# Side-chain swaps in a nanobody against a halobacterial output domain

The target was the halobacterial output domain-containing protein from Halogeometricum.

Target sequence: MSNDTTTADSNAVPTNEPPRERLLHEIVSRVAEANDCGVFDLRPVSEVVDPEALEALLIASNTTMTVTFAYEGGLVRVSEAGVEFEFELD

Starting nanobody, numbered sequentially along its chain: QVKLEESGGGLVQAGGSLRLSCAASGRTIRYWEMGWFRQTPGKERELVAAILGDGSSTHYADSVKGRFTISRDNAKSTVYLQMNSLKPEDTAVYYCAARGLDDYTDYWGPGTQVTVSS

In silico complex, binder last:
Amino acid sequence: MSNDTTTADSNAVPTNEPPRERLLHEIVSRVAEANDCGVFDLRPVSEVVDPEALEALLIASNTTMTVTFAYEGGLVRVSEAGVEFEFELD
Amino acid sequence: QVKLEESGGGLVQAGGSLRLSCAASGRTIRYWEMGWFRQTPGKERELVAAILGDGSSTHYADSVKGRFTISRDNAKSTVYLQMNSLKPEDTAVYYCAARGLDDYTDYWGPGTQVTVSS
């Protein structure tokens, strides 16, 4: 018996969590961890990539997309599988 | 628009403790990075402590590690800085900061004075 346990008023309406901010948070968290620093030590990610454009490509495309961009001494790679960061070598 | 308001500053004896609070209002800041900075006259503003998103990671300046603790309560949109074992060198204006992830804007509170007397 796996009844619908929600008595919620939500009516399958998306939560008020903004997908763009979740994505950006994942990006900056990965990069900060790799650099062993706090997020405030990084340049704002919006100085590097347009967050609205990034969201449009990854969410609105209806196809599989991978976006790669340079940030804080390495490359960020964003896809449906998640966020990856790798330092660039000279 | 986001507003940040600090409280809890004041005068305290060396070795004492203070707890700073920063209340955020205006919009949801659940994923935003929050932190405390401090500035003394003639010096650049320095990061004291930062806390990521919903509290998953914290970072501290070396000068305060072991003495200061940052925490957050996302239900109240409030960030705290517990300051223990205070030293005269900790005297500064303390600023709460938040970084909006989807714009180019850092938000700052007006600052609160902390004065540690010997």

All structures and binding effects here are computational predictions, with no experimental measurements behind them.

## The CDR1 and CDR2 contacts

The first variant combined Tyr31Asn, Met34Asp and Gly35Phe in CDR1. Tyr31 hydrogen-bonded to the target's Glu17 and Arg22 and lay against Glu21 and His25, while Met34 and Gly35 only grazed the target's Phe40. This variant was predicted to bind less tightly than the reference, the best design so far (here the starting nanobody). It had no reliable pose. Losing the ring or disturbing the nanobody's fold could explain that, but the swaps could not be separated.

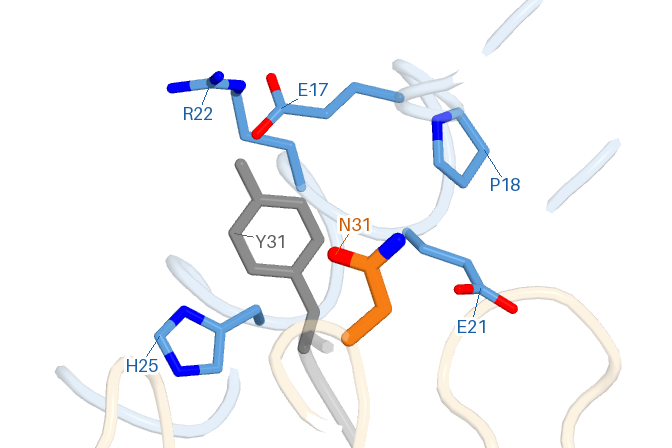
Tyr31Asn, laid onto the reference pose near target Glu17, Glu21, Arg22 and His25, with the old side chain gray, the new one orange and target residues blue. Each close-up shows one of several predicted models, with close polar atoms joined by dashes; the text follows the consensus of the predictions, so the two can differ.

Leu52Val shortened a CDR2 side chain that rested on the target's Ser29 and Val39. The prediction: a worse binder. No trustworthy pose emerged. Valine is shorter and branches nearer the backbone, so it perhaps could not fill the same space.

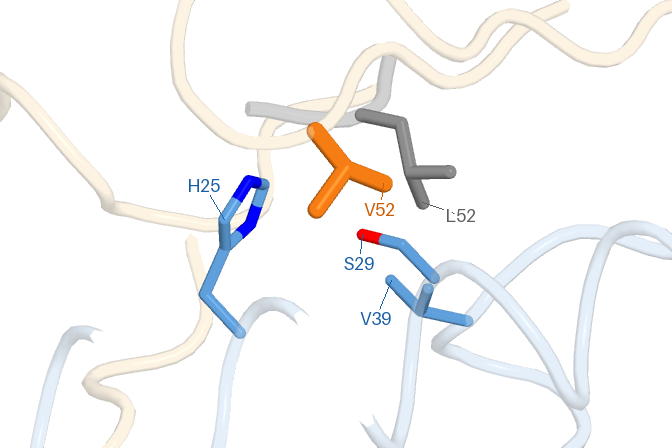
Leu52Val beside target His25, Ser29 and Val39.

## CDR3 and the charged surface

Next, Leu101Met, Asp102Asn and Tyr104Arg were examined together. Leu101 sat on the target's Leu24 and His25, Asp102 formed a salt bridge with its Arg20, and Tyr104 met its Pro44 and hydrogen-bonded to Glu47. Predicted binding was diminished, and the placement became uncertain. Removing the charge that paired with Arg20 was one possible cause among the three swaps.

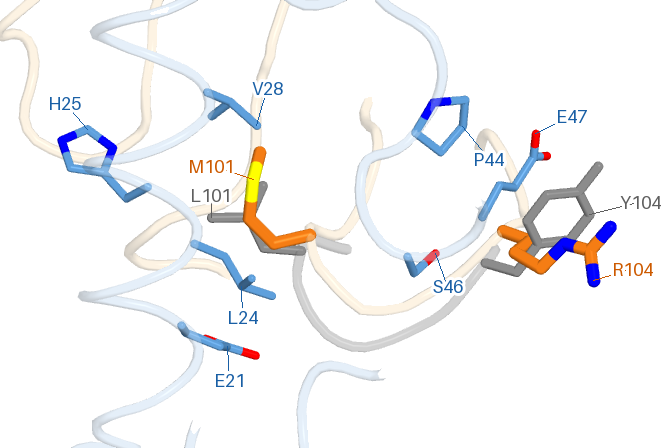
Leu101Met and Tyr104Arg among target Leu24, His25, Pro44 and Glu47.

Asp103Gln changed a CDR3 residue with no lasting target contact. Predicted outcome: loss of affinity. The variant found no dependable pose, which the contacts did not explain. The aspartate may have helped shape its own loop.

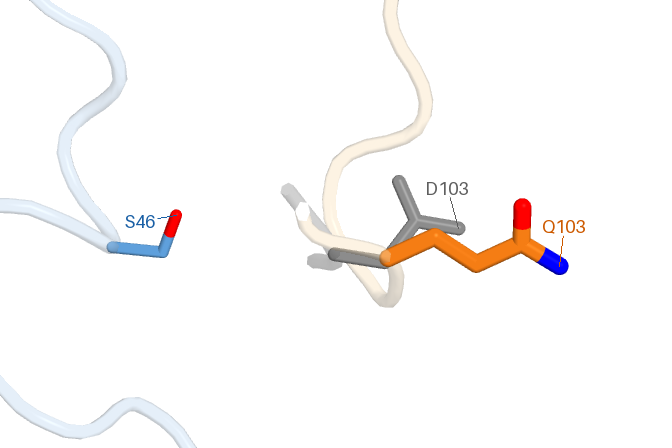
Asp103Gln near target Ser46.

Arg27Lys and Glu33Leu in CDR1 came with Tyr104Asp. Arg27 formed a salt bridge with the target's Glu21, the nanobody's Glu33 lay on target Val39 and Phe40, and Tyr104 met Pro44 and Glu47. The variant was expected to keep roughly the reference's affinity, and was not adopted.

The pose shifted. Lys27 made no stable contact, Leu33 covered Val39 and Phe40, and Asp104 kept its packing but brought a negative charge near Glu47. The nanobody's Tyr31 left Arg22 and His25 for Pro18, and its Trp32 lost a hydrogen bond to Glu21. Gains and losses may have cancelled.

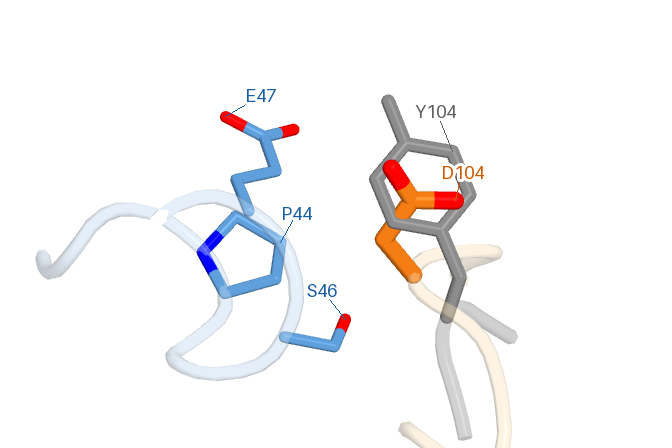
Tyr104Asp beside target Pro44, Ser46 and Glu47.

Asp102Gly removed the side chain that paired with the target's Arg20 but also lay near the like-charged Glu21. Taken alone, this swap was predicted to weaken binding. No convincing pose remained, suggesting that the salt bridge outweighed the repulsion, or that glycine made the loop too flexible.

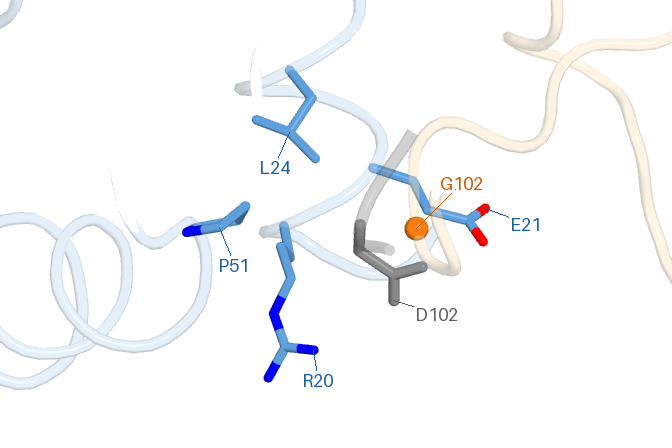
Asp102Gly near target Arg20, Glu21 and Leu24.

## The acidic edge and Phe40

Arg30Glu reversed the charge of a CDR1 residue that brushed the target's Glu17. The computed verdict: a worse binder, with no settled placement. An acid facing Glu17 would plausibly be repelled, since charges act beyond touching distance.

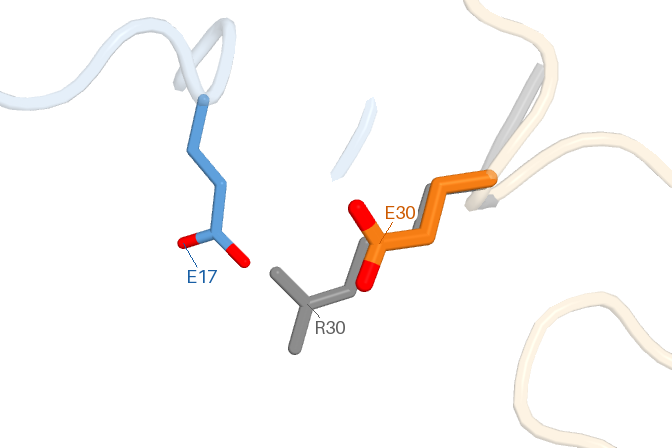
Arg30Glu, laid onto the reference pose near target Glu17.

Arg27Lys was then examined by itself, at the salt bridge to the target's Glu21. Modelled binding was reduced, and the pose was unreliable. Lysine keeps the charge but lacks arginine's reach and broad hydrogen-bonding tip. That may have mattered in this setting, although the same swap had been tolerated alongside Glu33Leu and Tyr104Asp.

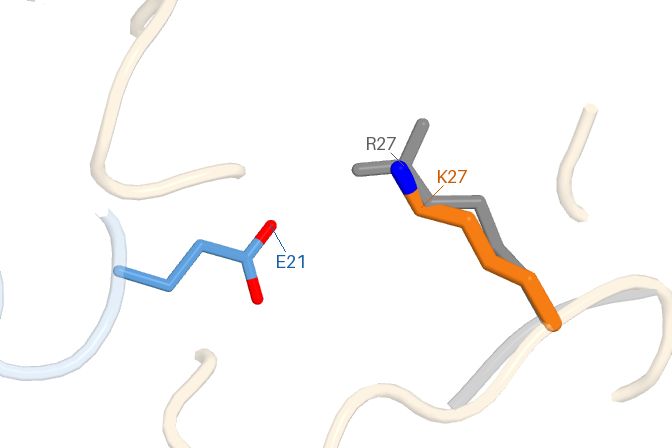
Arg27Lys, laid onto the reference pose near target Glu21.

Tyr31Ile replaced the ring that spanned the target's Glu17, Glu21, Arg22 and His25. Predicted outcome: lower affinity. The model could not place the variant securely. Isoleucine has neither a flat face nor a hydroxyl, and asparagine had also lacked the ring, so this polar patch seemed to suit tyrosine.

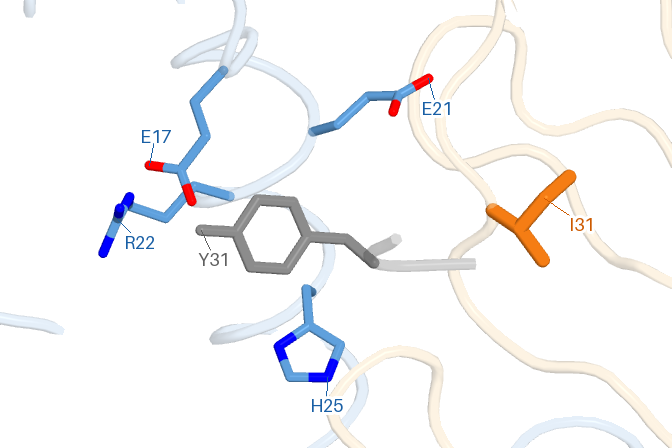
Tyr31Ile, laid onto the reference pose among target Glu17, Glu21, Arg22 and His25.

Ala50Val enlarged a CDR2 residue lying against the target's Phe40. The variant was expected to lose affinity, and it had no credible pose. The nanobody's Phe37, Ala97 and Arg99 also surrounded that ring, so valine may have crowded it.

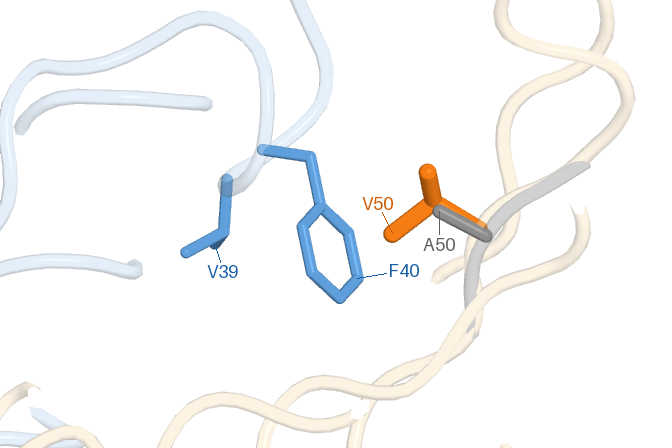
Ala50Val, laid onto the reference pose beside target Val39 and Phe40.

## Along the helix bearing Glu21 and His25

Leu101Gly removed the CDR3 side chain resting on the target's Leu24 and His25. This variant was predicted to bind about as tightly as the reference, which stayed in place. Gly101 only skimmed Glu21 and Leu24, but the nanobody's Asp102 gained a backbone hydrogen bond with Arg20, and its Tyr104 reached Val28 and Val45. These neighbours may have made up for the leucine.

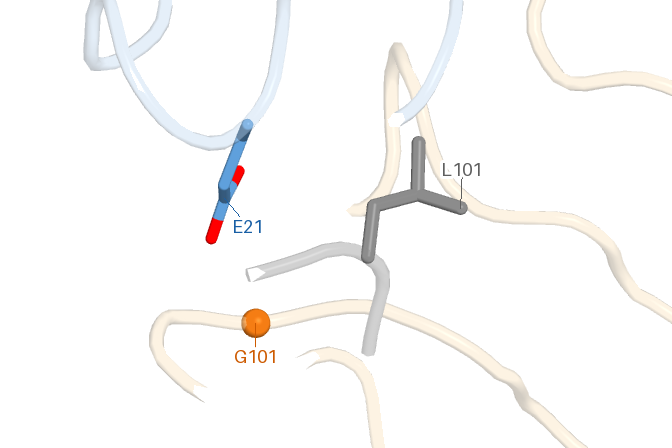
Leu101Gly near target Glu21, with the old binder laid onto the new pose.

Thr28Asp put an acid at a CDR1 position in faint contact with the target's Glu21. The prediction: a poorer binder, without a well-defined pose. Charge repulsion was possible, but so slight a contact offered little explanation.

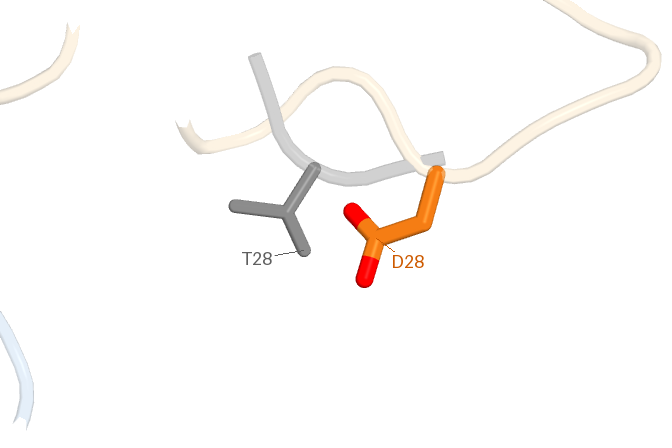
Thr28Asp, with no target residue near enough to be drawn.

Thr28Arg, Arg30Glu and Leu52Val were examined together. The old residues grazed the target's Glu21, grazed its Glu17, and rested on its Ser29 and Val39, respectively. Predicted binding fell, and no firm pose was found. The latter two swaps had each been unfavorable alone, so little could be learned about Arg28.

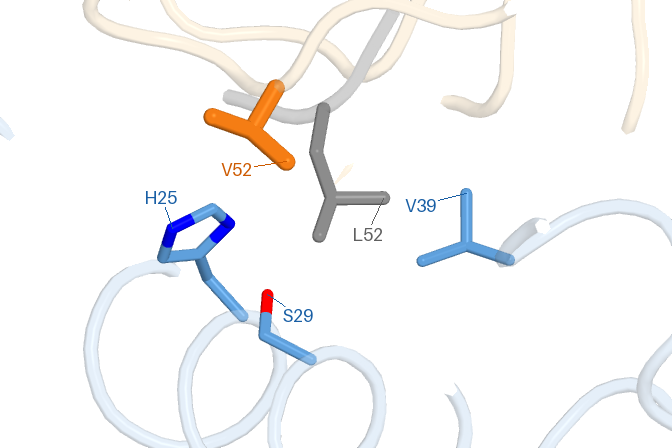
Leu52Val near target His25, Ser29 and Val39.

Leu101Thr set a small polar residue where leucine met the target's Leu24 and His25. Predicted outcome: loss of affinity, with an unresolved pose. Since glycine had been tolerated, lost bulk was not enough to explain it. Threonine perhaps held a hydroxyl against a greasy spot without allowing glycine's adjustments.

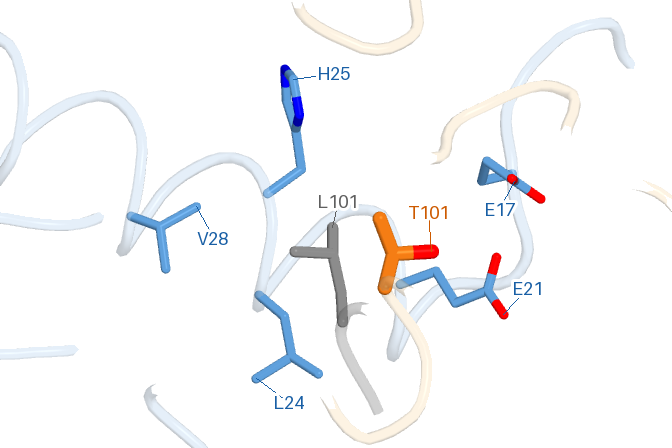
Leu101Thr near target Glu21, Leu24, His25 and Val28.

Arg30Lys, Leu101Ile and Tyr104Ser altered the light touch on the target's Glu17, the packing on Leu24 and His25, and the contacts with Pro44 and Glu47. The variant was expected to retain about the same affinity, so the reference stood. Lys30 formed a salt bridge with Glu17, Ile101 additionally reached Glu21 and Val28, and Ser104 hydrogen-bonded to Ser46. The nanobody's Trp32 lost its hydrogen bond to Glu21, possibly offsetting these gains.

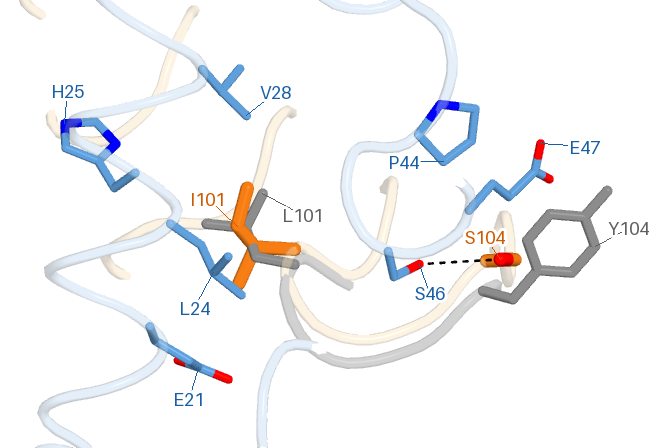
Leu101Ile and Tyr104Ser among target Leu24, His25, Val28, Ser46 and Glu47.

## From Pro44 across Phe40 to Leu24

Tyr104Ser by itself removed the ring that lay on the target's Pro44 and hydrogen-bonded to Glu47. This variant was predicted to bind more tightly, and it became the reference. Ser104 still touched both residues and traded the Glu47 hydrogen bond for a backbone hydrogen bond with Ser46. A small, neutral side chain probably let CDR3 settle closer, without the like charge that aspartate had brought.

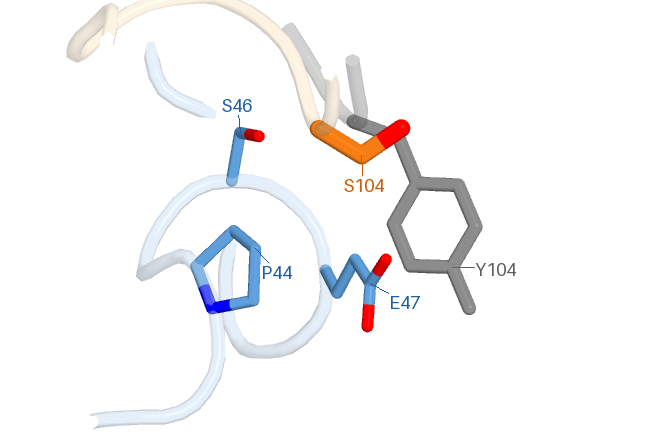
Tyr104Ser beside target Pro44, Ser46 and Glu47.

Glu33Met, Ser57Ile and Asp106Ile, one in each CDR, were added to that reference. The nanobody's Glu33 lay on target Val39 and Phe40 and hydrogen-bonded to their backbone, Ser57 had no regular contact, and Asp106 just reached Phe40. The prediction: a far better binder, and the new reference.

In a shifted pose, Met33 covered the target's Val28, Val39 and Phe40, Ile57 lay on His25 and Glu26, and Ile106 pressed against Phe40. The nanobody's Leu47 also reached Phe40, and its Leu52 reached His25. Meanwhile, Arg27 lost its salt bridge, and Tyr31 traded packing on Arg22 and His25 for Pro18. Burying charges is costly, so replacing acids with nonpolar groups around Phe40 probably helped, though no single swap could be credited.

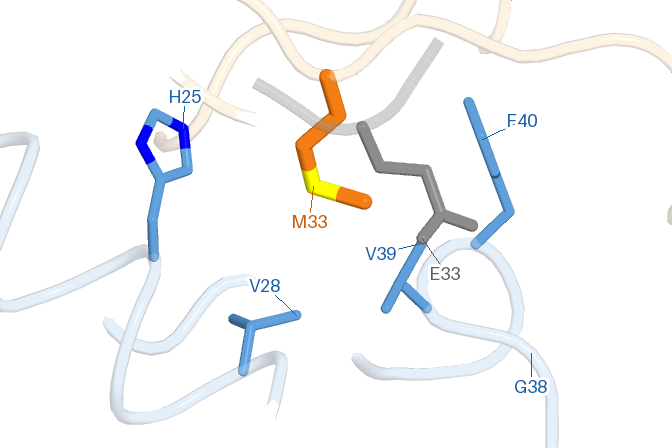
Glu33Met beside target Val28, Val39 and Phe40.

Leu101Ile was examined on this background, where the leucine touched the target's Glu21, Leu24 and His25. Predicted binding was enhanced, and the swap was carried forward. Ile101 stayed on Leu24 and His25 but left Glu21, while the nanobody's Asp102 came near that like charge. The contacts did not explain the gain. Isoleucine may have steadied the loop while presenting a greasier surface than threonine had.

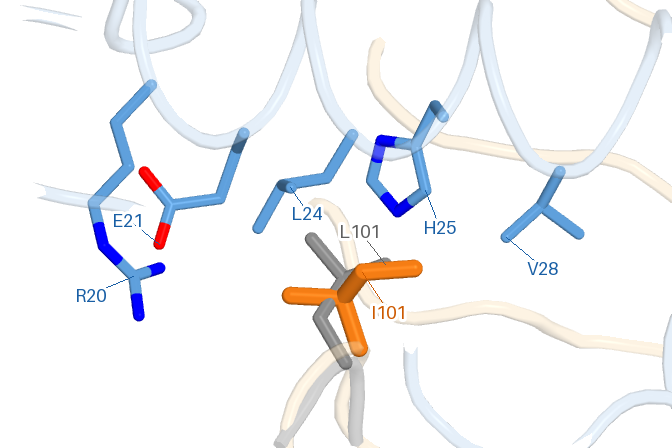
Leu101Ile near target Glu21, Leu24, His25 and Val28.

Ile101Tyr then placed a ring where isoleucine met the target's Leu24 and His25. Predicted outcome: a large loss of affinity, so Ile101 stayed. Tyr101 kept those contacts, added Val28 and hydrogen-bonded to His25, but the nanobody's Tyr31 lost its backbone hydrogen bond with His25. The bulky ring may have disturbed the neighbouring fit despite touching more of the target.

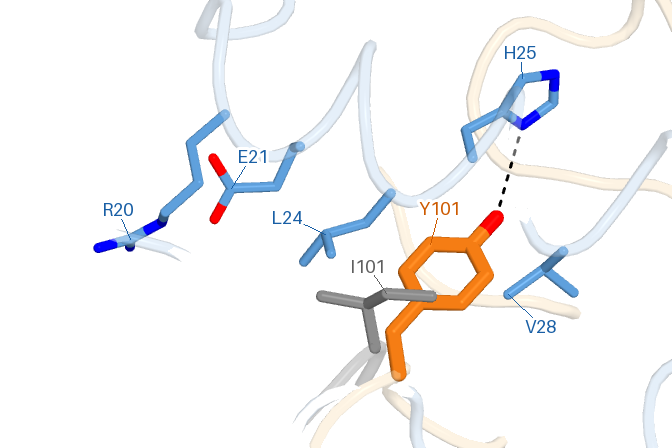
Ile101Tyr near target Leu24, His25 and Val28.

## The resulting interface

The best design overall carried Glu33Met, Ser57Ile, Leu101Ile, Tyr104Ser and Asp106Ile. It was predicted to bind far better than the starting nanobody, with a confidently modelled interface.

Its sequence: QVKLEESGGGLVQAGGSLRLSCAASGRTIRYWMMGWFRQTPGKERELVAAILGDGSITHYADSVKGRFTISRDNAKSTVYLQMNSLKPEDTAVYYCAARGIDDSTIYWGPGTQVTVSS

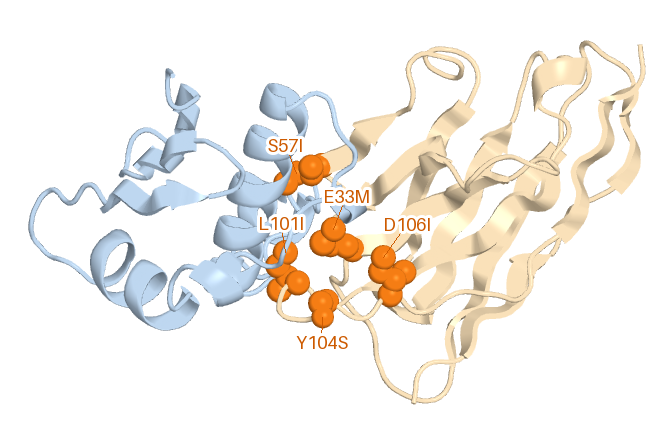
The final complex, with the target pale blue, the nanobody pale orange and the side chains that differ from the start as orange spheres.

The predictions favored a largely nonpolar pocket for the target's Phe40, built from the nanobody's Met33, Phe37, Leu47, Ala97, Arg99 and Ile106, with position 50 kept small. Along the target's Leu24, His25 and Glu26, they favored medium-sized aliphatic side chains: Leu52, Ile57 and Ile101. The nanobody's His59 also hydrogen-bonded to target Ser29, and its Arg99 to the backbone of Leu42.

At the polar edges, they favored tyrosine at nanobody position 31 near the target's Glu17 and Pro18, aspartate at 102 facing Arg20, and a small serine at 104 beside Pro44. They argued against acids at 28 and 30, valine at 50 or 52, and threonine or tyrosine at 101. They also favored keeping Asp103 and, at least in the starting pose, Arg27.